# Mutating a minibinder against a DUF721 domain protein

The target was a DUF721 domain-containing protein from Thermodesulfobacterium.

Target sequence: MFSFKEILKELNLPPEVKKSIIALELAQKNWEKVIHPDFFKKTKPYSFNHGTLVIEVPNHYYLQILSSQALEILERLESFAPSDLKPLFKNLKFIINPSLEKET

Starting binder sequence: SRLIEKVEKVFKELGDELNGILIRAIKKVIEKGASEETVNFLVTILRVLRAHGLASKDIVASVVDKVLN

Backbone model:
């Protein structure tokens, strides 16, 4: 039985870093519920720092579409946040990784 | 080998001088059957450490040890 919660407790990391790990893990775990079905397979959460989730997208069309949905994406992400960590997801940043076009 | 590629990619992102001994140790654990979940969690932690400016050799080694052992 795998327990990320226990591993995080044993890591000697600043609380803000542990919060970022939790946030990124929540985004990755729930990505299919956060992003519209047409787009989730070629996008992924990449990193997190101080309320900003960095999302990898394959091209500028994905960037434009997800940017236009940013408030809805943030609302869905925040719905997974534990109440004691809210507000957890404050902003989105997009980076283009063309290799996502070729991955299955 | 997909898991090994993920690990190699994140260590390249962290910088070459952090890579040698730790990458070999991680590859051995993956070859012995480390789960995809465990490897993905390690990658997640390393990317967060980089984003916070905390991806030093000592911190990374400690995280790898705790996650894989």
């Amino acid at each position: 039985m795998f327990s990320f919660k226990e591993i995080l407790k044993e890591l000697n990391l600043p609380p803000e870093v542990k919060k970022s790990i939790i946030a990124l893990e929540l985004a990755q775990k729930n990505w299919e519920k956060v992003i519209h079905p047409d787009f989730f397979k070629k996008t992924k959460p990449y990193s997190f720092n101080h309320g900003t989730l960095v999302i990898e997208v394959p091209n500028h069309y994905y960037l434009q579409i997800l940017s236009s949905q940013a408030l809805e994406i943030l609302e869905r992400l925040e719905s997974f946040a534990p109440s004691d960590l809210k507000p957890l997801f404050k902003n989105l940043k997009f980076i283009i990784n063309p290799s996502l076009e070729k991955e299955t | 080998s997909r898991l090994i590629e993920k690990v190699e990619k994140v260590f390249k992102e962290l910088g070459d001088e952090l890579n040698g001994i730790l990458i070999r140790a991680i590859k051995k654990v993956i070859e012995k059957g480390a789960s995809e979940e465990t490897v993905n969690f390690l990658v997640t932690i390393l990317r967060v450490l980089r984003a916070h400016g905390l991806a030093s050799k000592d911190i990374v080694a400690s995280v790898v040890d705790k996650v894989l052992n």

Every structure and binding outcome here was predicted by computation, and none was measured.

## 1. F41M

F41M, in binder helix 3, was predicted to weaken binding. The phenylalanine had lain against target F2, F4, I7, L8 and I21, whereas methionine reached only F4 and I7. Although binder T44 gained contact with target F4, a broad ring probably covered this hydrophobic patch better than a thin, flexible chain. The starting design remained the incumbent.

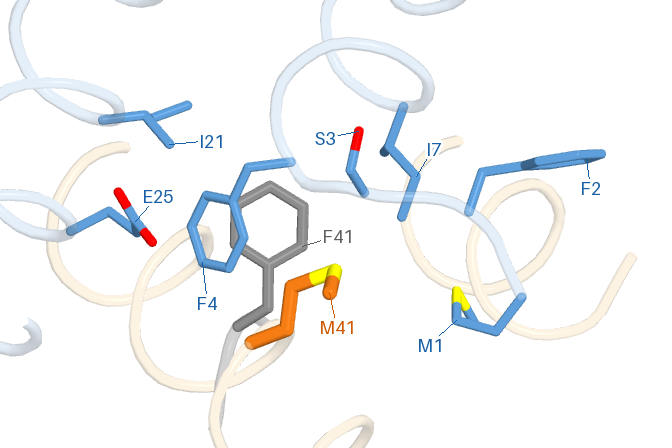
F41M near target F4, I7 and I21, with the old side chain gray, the new one orange and target residues blue. Throughout, dashed lines are the polar contacts of just the one model drawn; only those that persist from model to model count as bonds in the text.

## 2. I45F, A51L and L54F

This variant, with I45F and A51L in helix 3 and L54F in the following loop, scored far below the incumbent. Both phenylalanines reached further: F45 added target F4, I7, L8 and L11 to I21, and F54 added target L13 and V17 to P14. However, the binder shifted, losing the backbone hydrogen bond from position 51 to target N49 and the one from binder E13 to target Y46. The added bulk may have gained hydrophobic contact at the expense of polar anchoring.

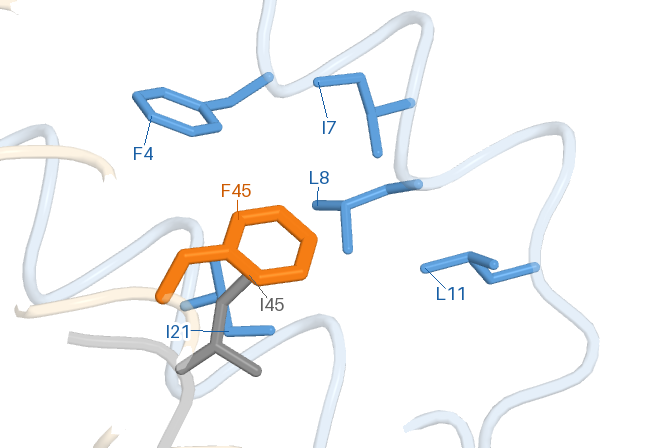
I45F among target F4, I7, L8, L11 and I21.

## 3. V63W

Predicted binding weakened sharply with V63W in helix 4. Valine had rested on target L11, and with tryptophan the binder could not be placed reliably. The indole was probably too large for the site.

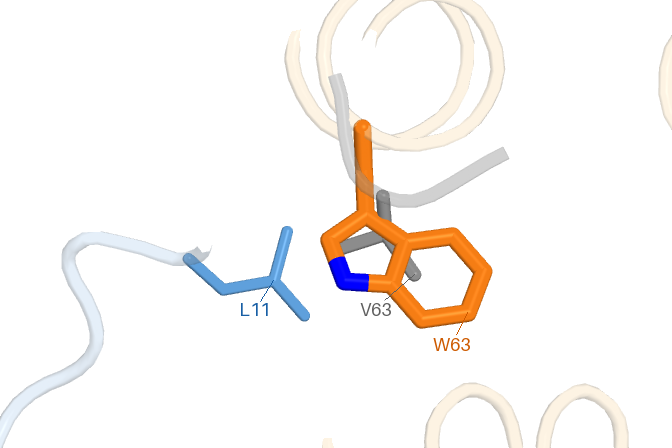
V63W beside target L11.

## 4. I59W

I59W, also in helix 4, was predicted to strengthen binding and became the incumbent. Isoleucine had only grazed target L13, while tryptophan packed against it. Binder V63 also gained target N12, and binder V67 gained I7 and E10. Binder L49, L54 and K66 loosened their hold on target L13, P14 and L11, respectively. The larger ring seemed to seat helix 4 more fully on the target.

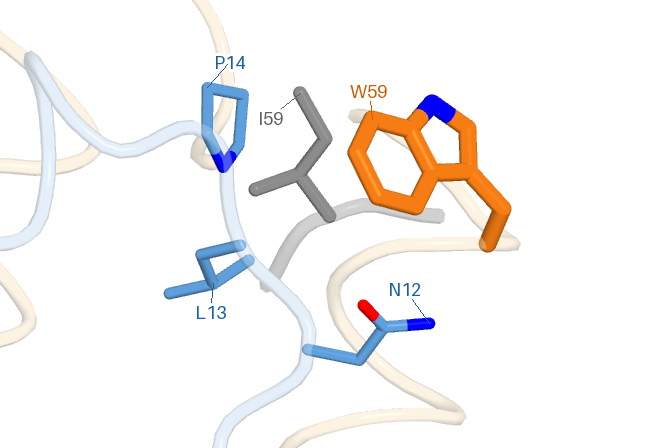
I59W near target N12, L13 and P14, with the old binder laid onto the new pose.

## 5. L54D

The loop mutation L54D scored well below the incumbent. Leucine had only brushed target V17, yet aspartate left the binding mode uncertain. So light a contact explained little, though a short, charged side chain may have been hard to solvate beside nonpolar target P14 and V17.

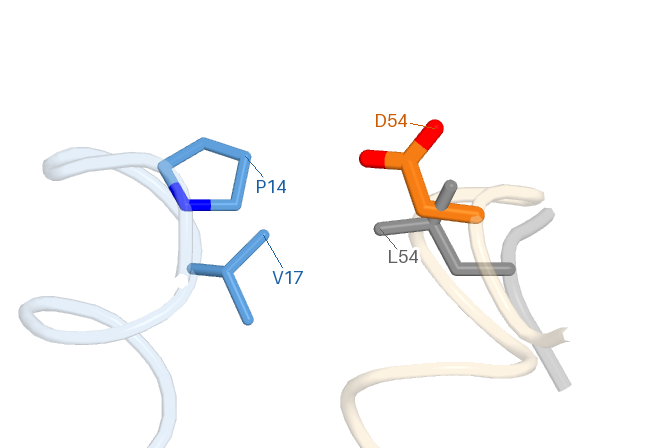
L54D beside target P14 and V17.

## 6. E37D, L54E and N69Q

Together, E37D in helix 3, L54E in the loop and N69Q at the C-terminus were predicted to weaken binding greatly. D37 grazed target F4, E54 grazed P14 and V17, and Q69 formed a new hydrogen bond to target E10. Meanwhile, binder F41 lost target I21, and helix 4 traded contacts, with binder V67 leaving target I7. The lost packing may have outweighed an exposed hydrogen bond, but no single mutation could be blamed.

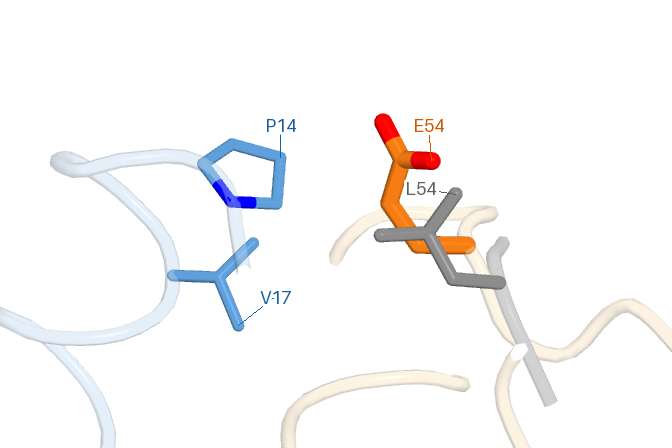
L54E beside target P14 and V17.

## 7. F41M, I45K and R47Y

A large drop in predicted binding followed F41M, I45K and R47Y, all in helix 3. No reliable complex emerged. F41 and I45 had shared target I21, while R47 had packed against target Y46, close to the like charge of target K44. Any relief from that repulsion was insufficient, plausibly because F41M was already unfavorable and lysine brought charge into a hydrophobic patch.

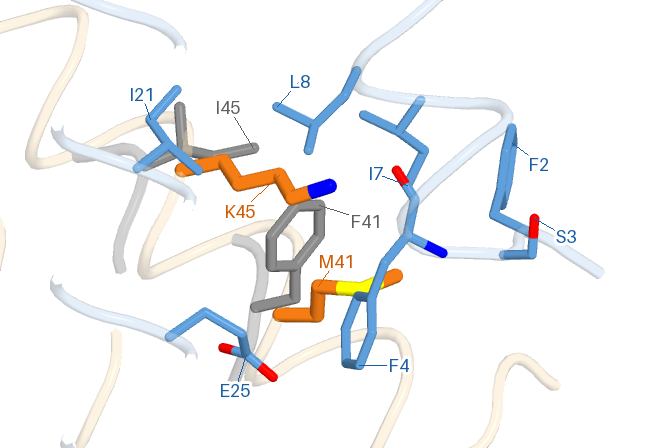
F41M and I45K near target F4, I7, L8 and I21, with the variant laid onto the earlier pose.

## 8. E13V, L49I and H52M

Combining E13V in helix 1 with L49I and H52M in helix 3 scored far below the incumbent, and the binder's position became uncertain. E13 had made only light contact with target Y46, as had L49 with target L13 and V17. H52, however, had packed among target E16, V17, S20 and N49 and hydrogen-bonded to the last two. Methionine could not replace those bonds, making it the likeliest cause.

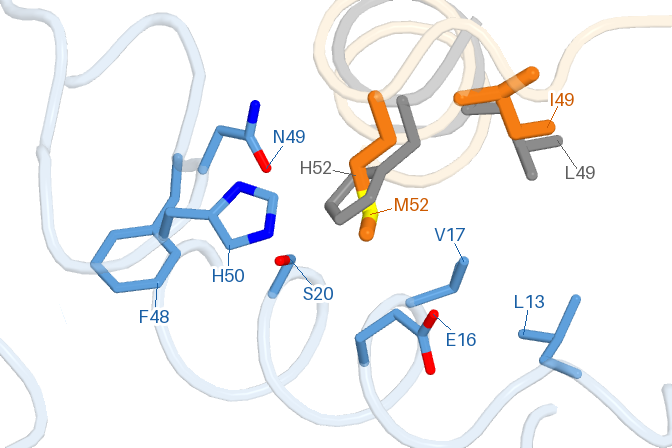
H52M and L49I near target L13, V17, S20 and N49.

## 9. V48W, L49W and A51T

The helix 3 mutations V48W, L49W and A51T were predicted to weaken binding severely, and yielded no trustworthy pose. V48 had nestled against target S20, I21 and L24, L49 had skimmed target L13 and V17, and A51 had made its backbone hydrogen bond to target N49. Adjacent tryptophans probably crowded this close-fitting stretch.

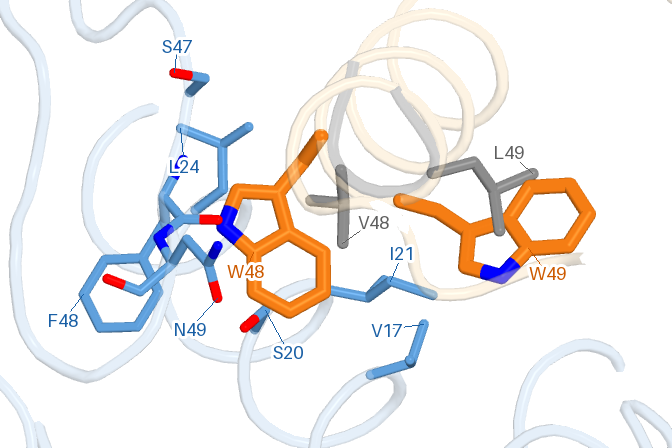
V48W and L49W near target V17, S20, I21 and L24, with the variant laid onto the earlier pose.

## 10. E13I, T44R and R47M

With E13I in helix 1 and T44R and R47M in helix 3, the variant fell far below the incumbent in predicted binding. Its placement was unresolved. T44 had both packed against target L24 and hydrogen-bonded to Q28, a dual role suited to a small hydroxyl-bearing residue and perhaps not to a long arginine. The other mutations replaced the binder's side chains at target Y46 and may also have contributed.

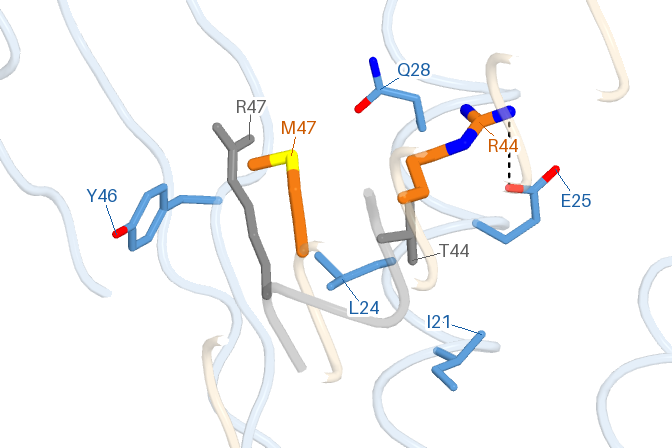
T44R and R47M near target L24, Q28 and Y46.

## 11. H52L

H52L alone, in helix 3, was predicted to weaken binding drastically. The model no longer settled on a pose. Leucine offered comparable bulk but no side-chain hydrogen bonds to target S20 or N49, suggesting that this site needed histidine's polar ring.

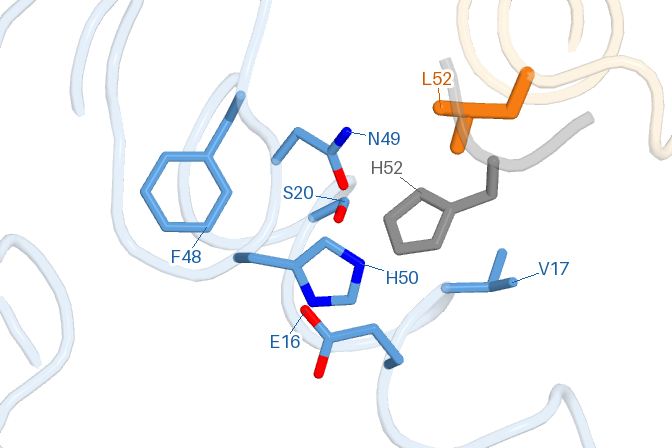
H52L among target E16, V17, S20 and N49.

## 12. E17K, G20P and I30E

The variant carrying E17K in a loop and G20P and I30E in helix 2 scored below the incumbent. None of these positions held a steady contact with the target, before or after. Binder K66 regained target L11, while binder V63 lost target N12 and V67 lost I7 and E10. The effect was presumably indirect, perhaps through proline straining the backbone.

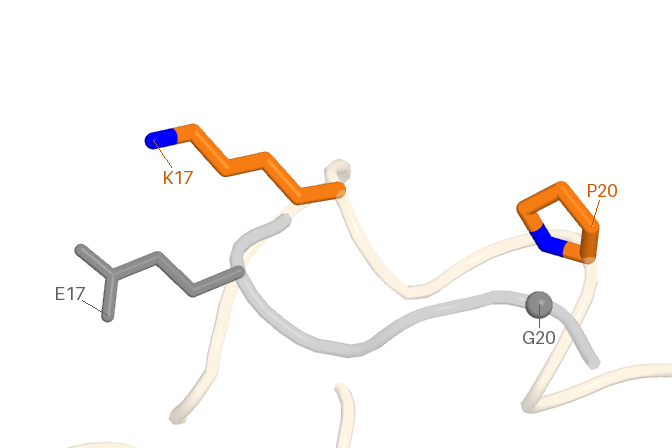
E17K and G20P, with no target residue near enough to be drawn.

## 13. T44Q, H52F and V63P

Predicted binding was much weaker with T44Q and H52F in helix 3 and V63P in helix 4. No dependable arrangement was found. Glutamine lengthened the side chain facing target L24 and Q28, and phenylalanine supplied a ring that could not hydrogen-bond to target S20 or N49. Proline may have kinked helix 4 where valine had met target L11, N12 and L13. Any of these could have been enough.

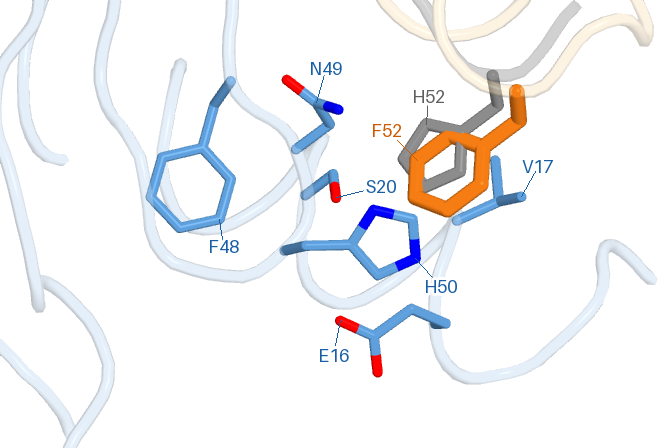
H52F among target E16, V17, S20 and N49.

## 14. R47A, V60K and V67P

R47A in helix 3, with V60K and V67P in helix 4, scored far below the incumbent and left the docking uncertain. Alanine lacked arginine's reach toward target Y46, and lysine introduced charge where valine had grazed target L13. Proline replaced a valine lying against target I7, E10 and L11, possibly fraying the helix end. Their separate effects remained unknown.

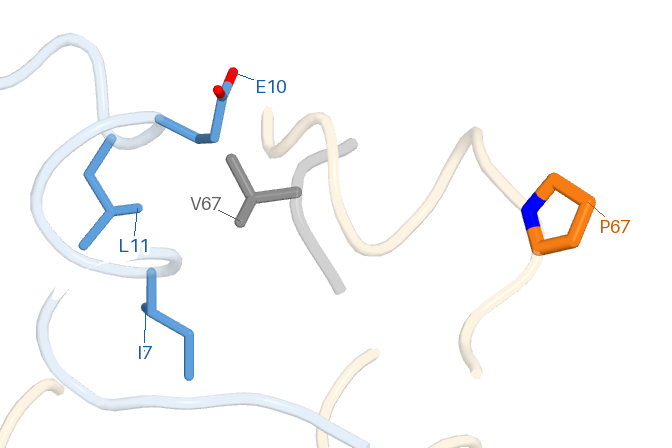
V67P near target I7, E10 and L11, with the variant laid onto the earlier pose.

## 15. L14Q

L14Q, in helix 1, was predicted to weaken binding substantially. Leucine had made no steady target contact, and glutamine just reached target Y46. Binder L54 and K66 regained target P14 and L11, but binder F41, V63 and V67 lost target I21, N12 and I7, respectively. The leucine may have supported the binder's own core, so that a polar replacement unsettled the binding face.

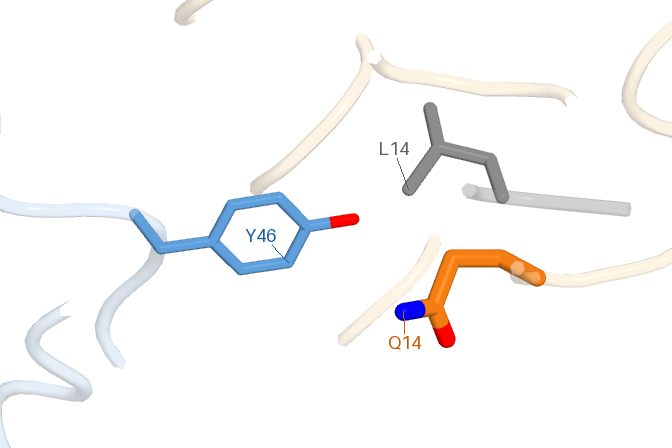
L14Q near target Y46, with the old binder laid onto the new pose.

## 16. I23E, L54E and W59I

I23E in helix 2, L54E in the loop and the reversion W59I in helix 4 scored above the incumbent, and all were carried forward. Position 23 had no steady target contact in either form, E54 brushed target P14 and V17, and I59 again only grazed target L13. Binder K66 returned to target L11, while binder V63 lost N12 and V67 lost I7 and E10. These contacts did not explain the gain. Glutamate's extra length may have let its charge reach water more easily than aspartate's at position 54, but L54E had also appeared in the much poorer variant 6.

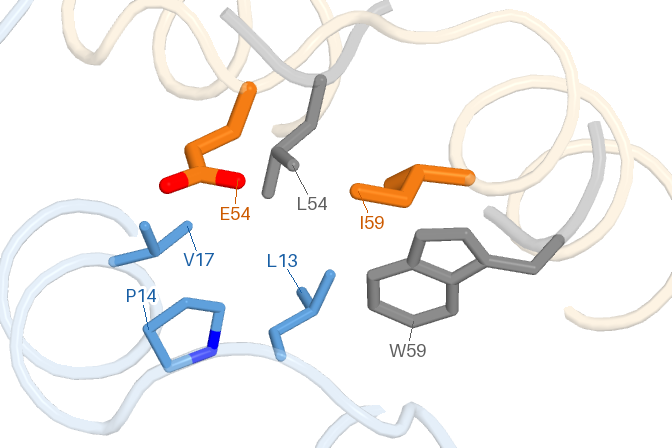
W59I and L54E near target L13, P14 and V17, with the old binder laid onto the new pose.

## The best design

Variant 16 was the best overall, with a confidently modelled interface and predicted binding far stronger than at the start. It differed from the starting design only by I23E and L54E, neither of which was tested alone.

Final binder sequence: SRLIEKVEKVFKELGDELNGILERAIKKVIEKGASEETVNFLVTILRVLRAHGEASKDIVASVVDKVLN

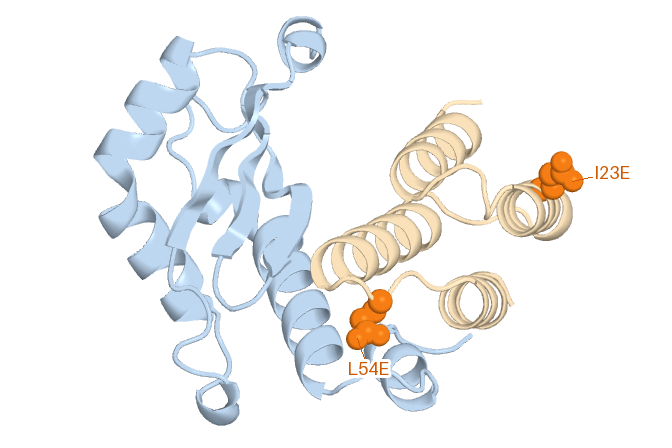
The final complex, with the target pale blue, the binder pale orange and side chains that differ from the start as orange spheres.

## What the target wants from a binder

The predictions favored an interface carried by binder helix 3. Aromatic F41 covered target F4, I7 and I21, with I45 and compact V48 continuing the packing across target I21 and L24. Polar anchors flanked them: H52 bonded to target S20 and N49, T44 to target Q28, and the backbones of R47 and A51 to target S47 and N49. Binder E13 and R47 met target Y46, while a small V63 and K66 lay against target L11. Single mutations supported F41, H52 and V63 most directly, along with L14 behind the interface.

The edge was more adaptable. Tryptophan at binder position 59 helped in one background but was dispensable, and glutamates at 23 and 54 were favored as a pair. The predictions argued against nonpolar replacements for H52, great bulk at 63, aspartate at 54 and glutamine at 14. Less conclusively, since these came in combinations, they also disfavored charge at 45, large residues along the middle of helix 3 and prolines within helices.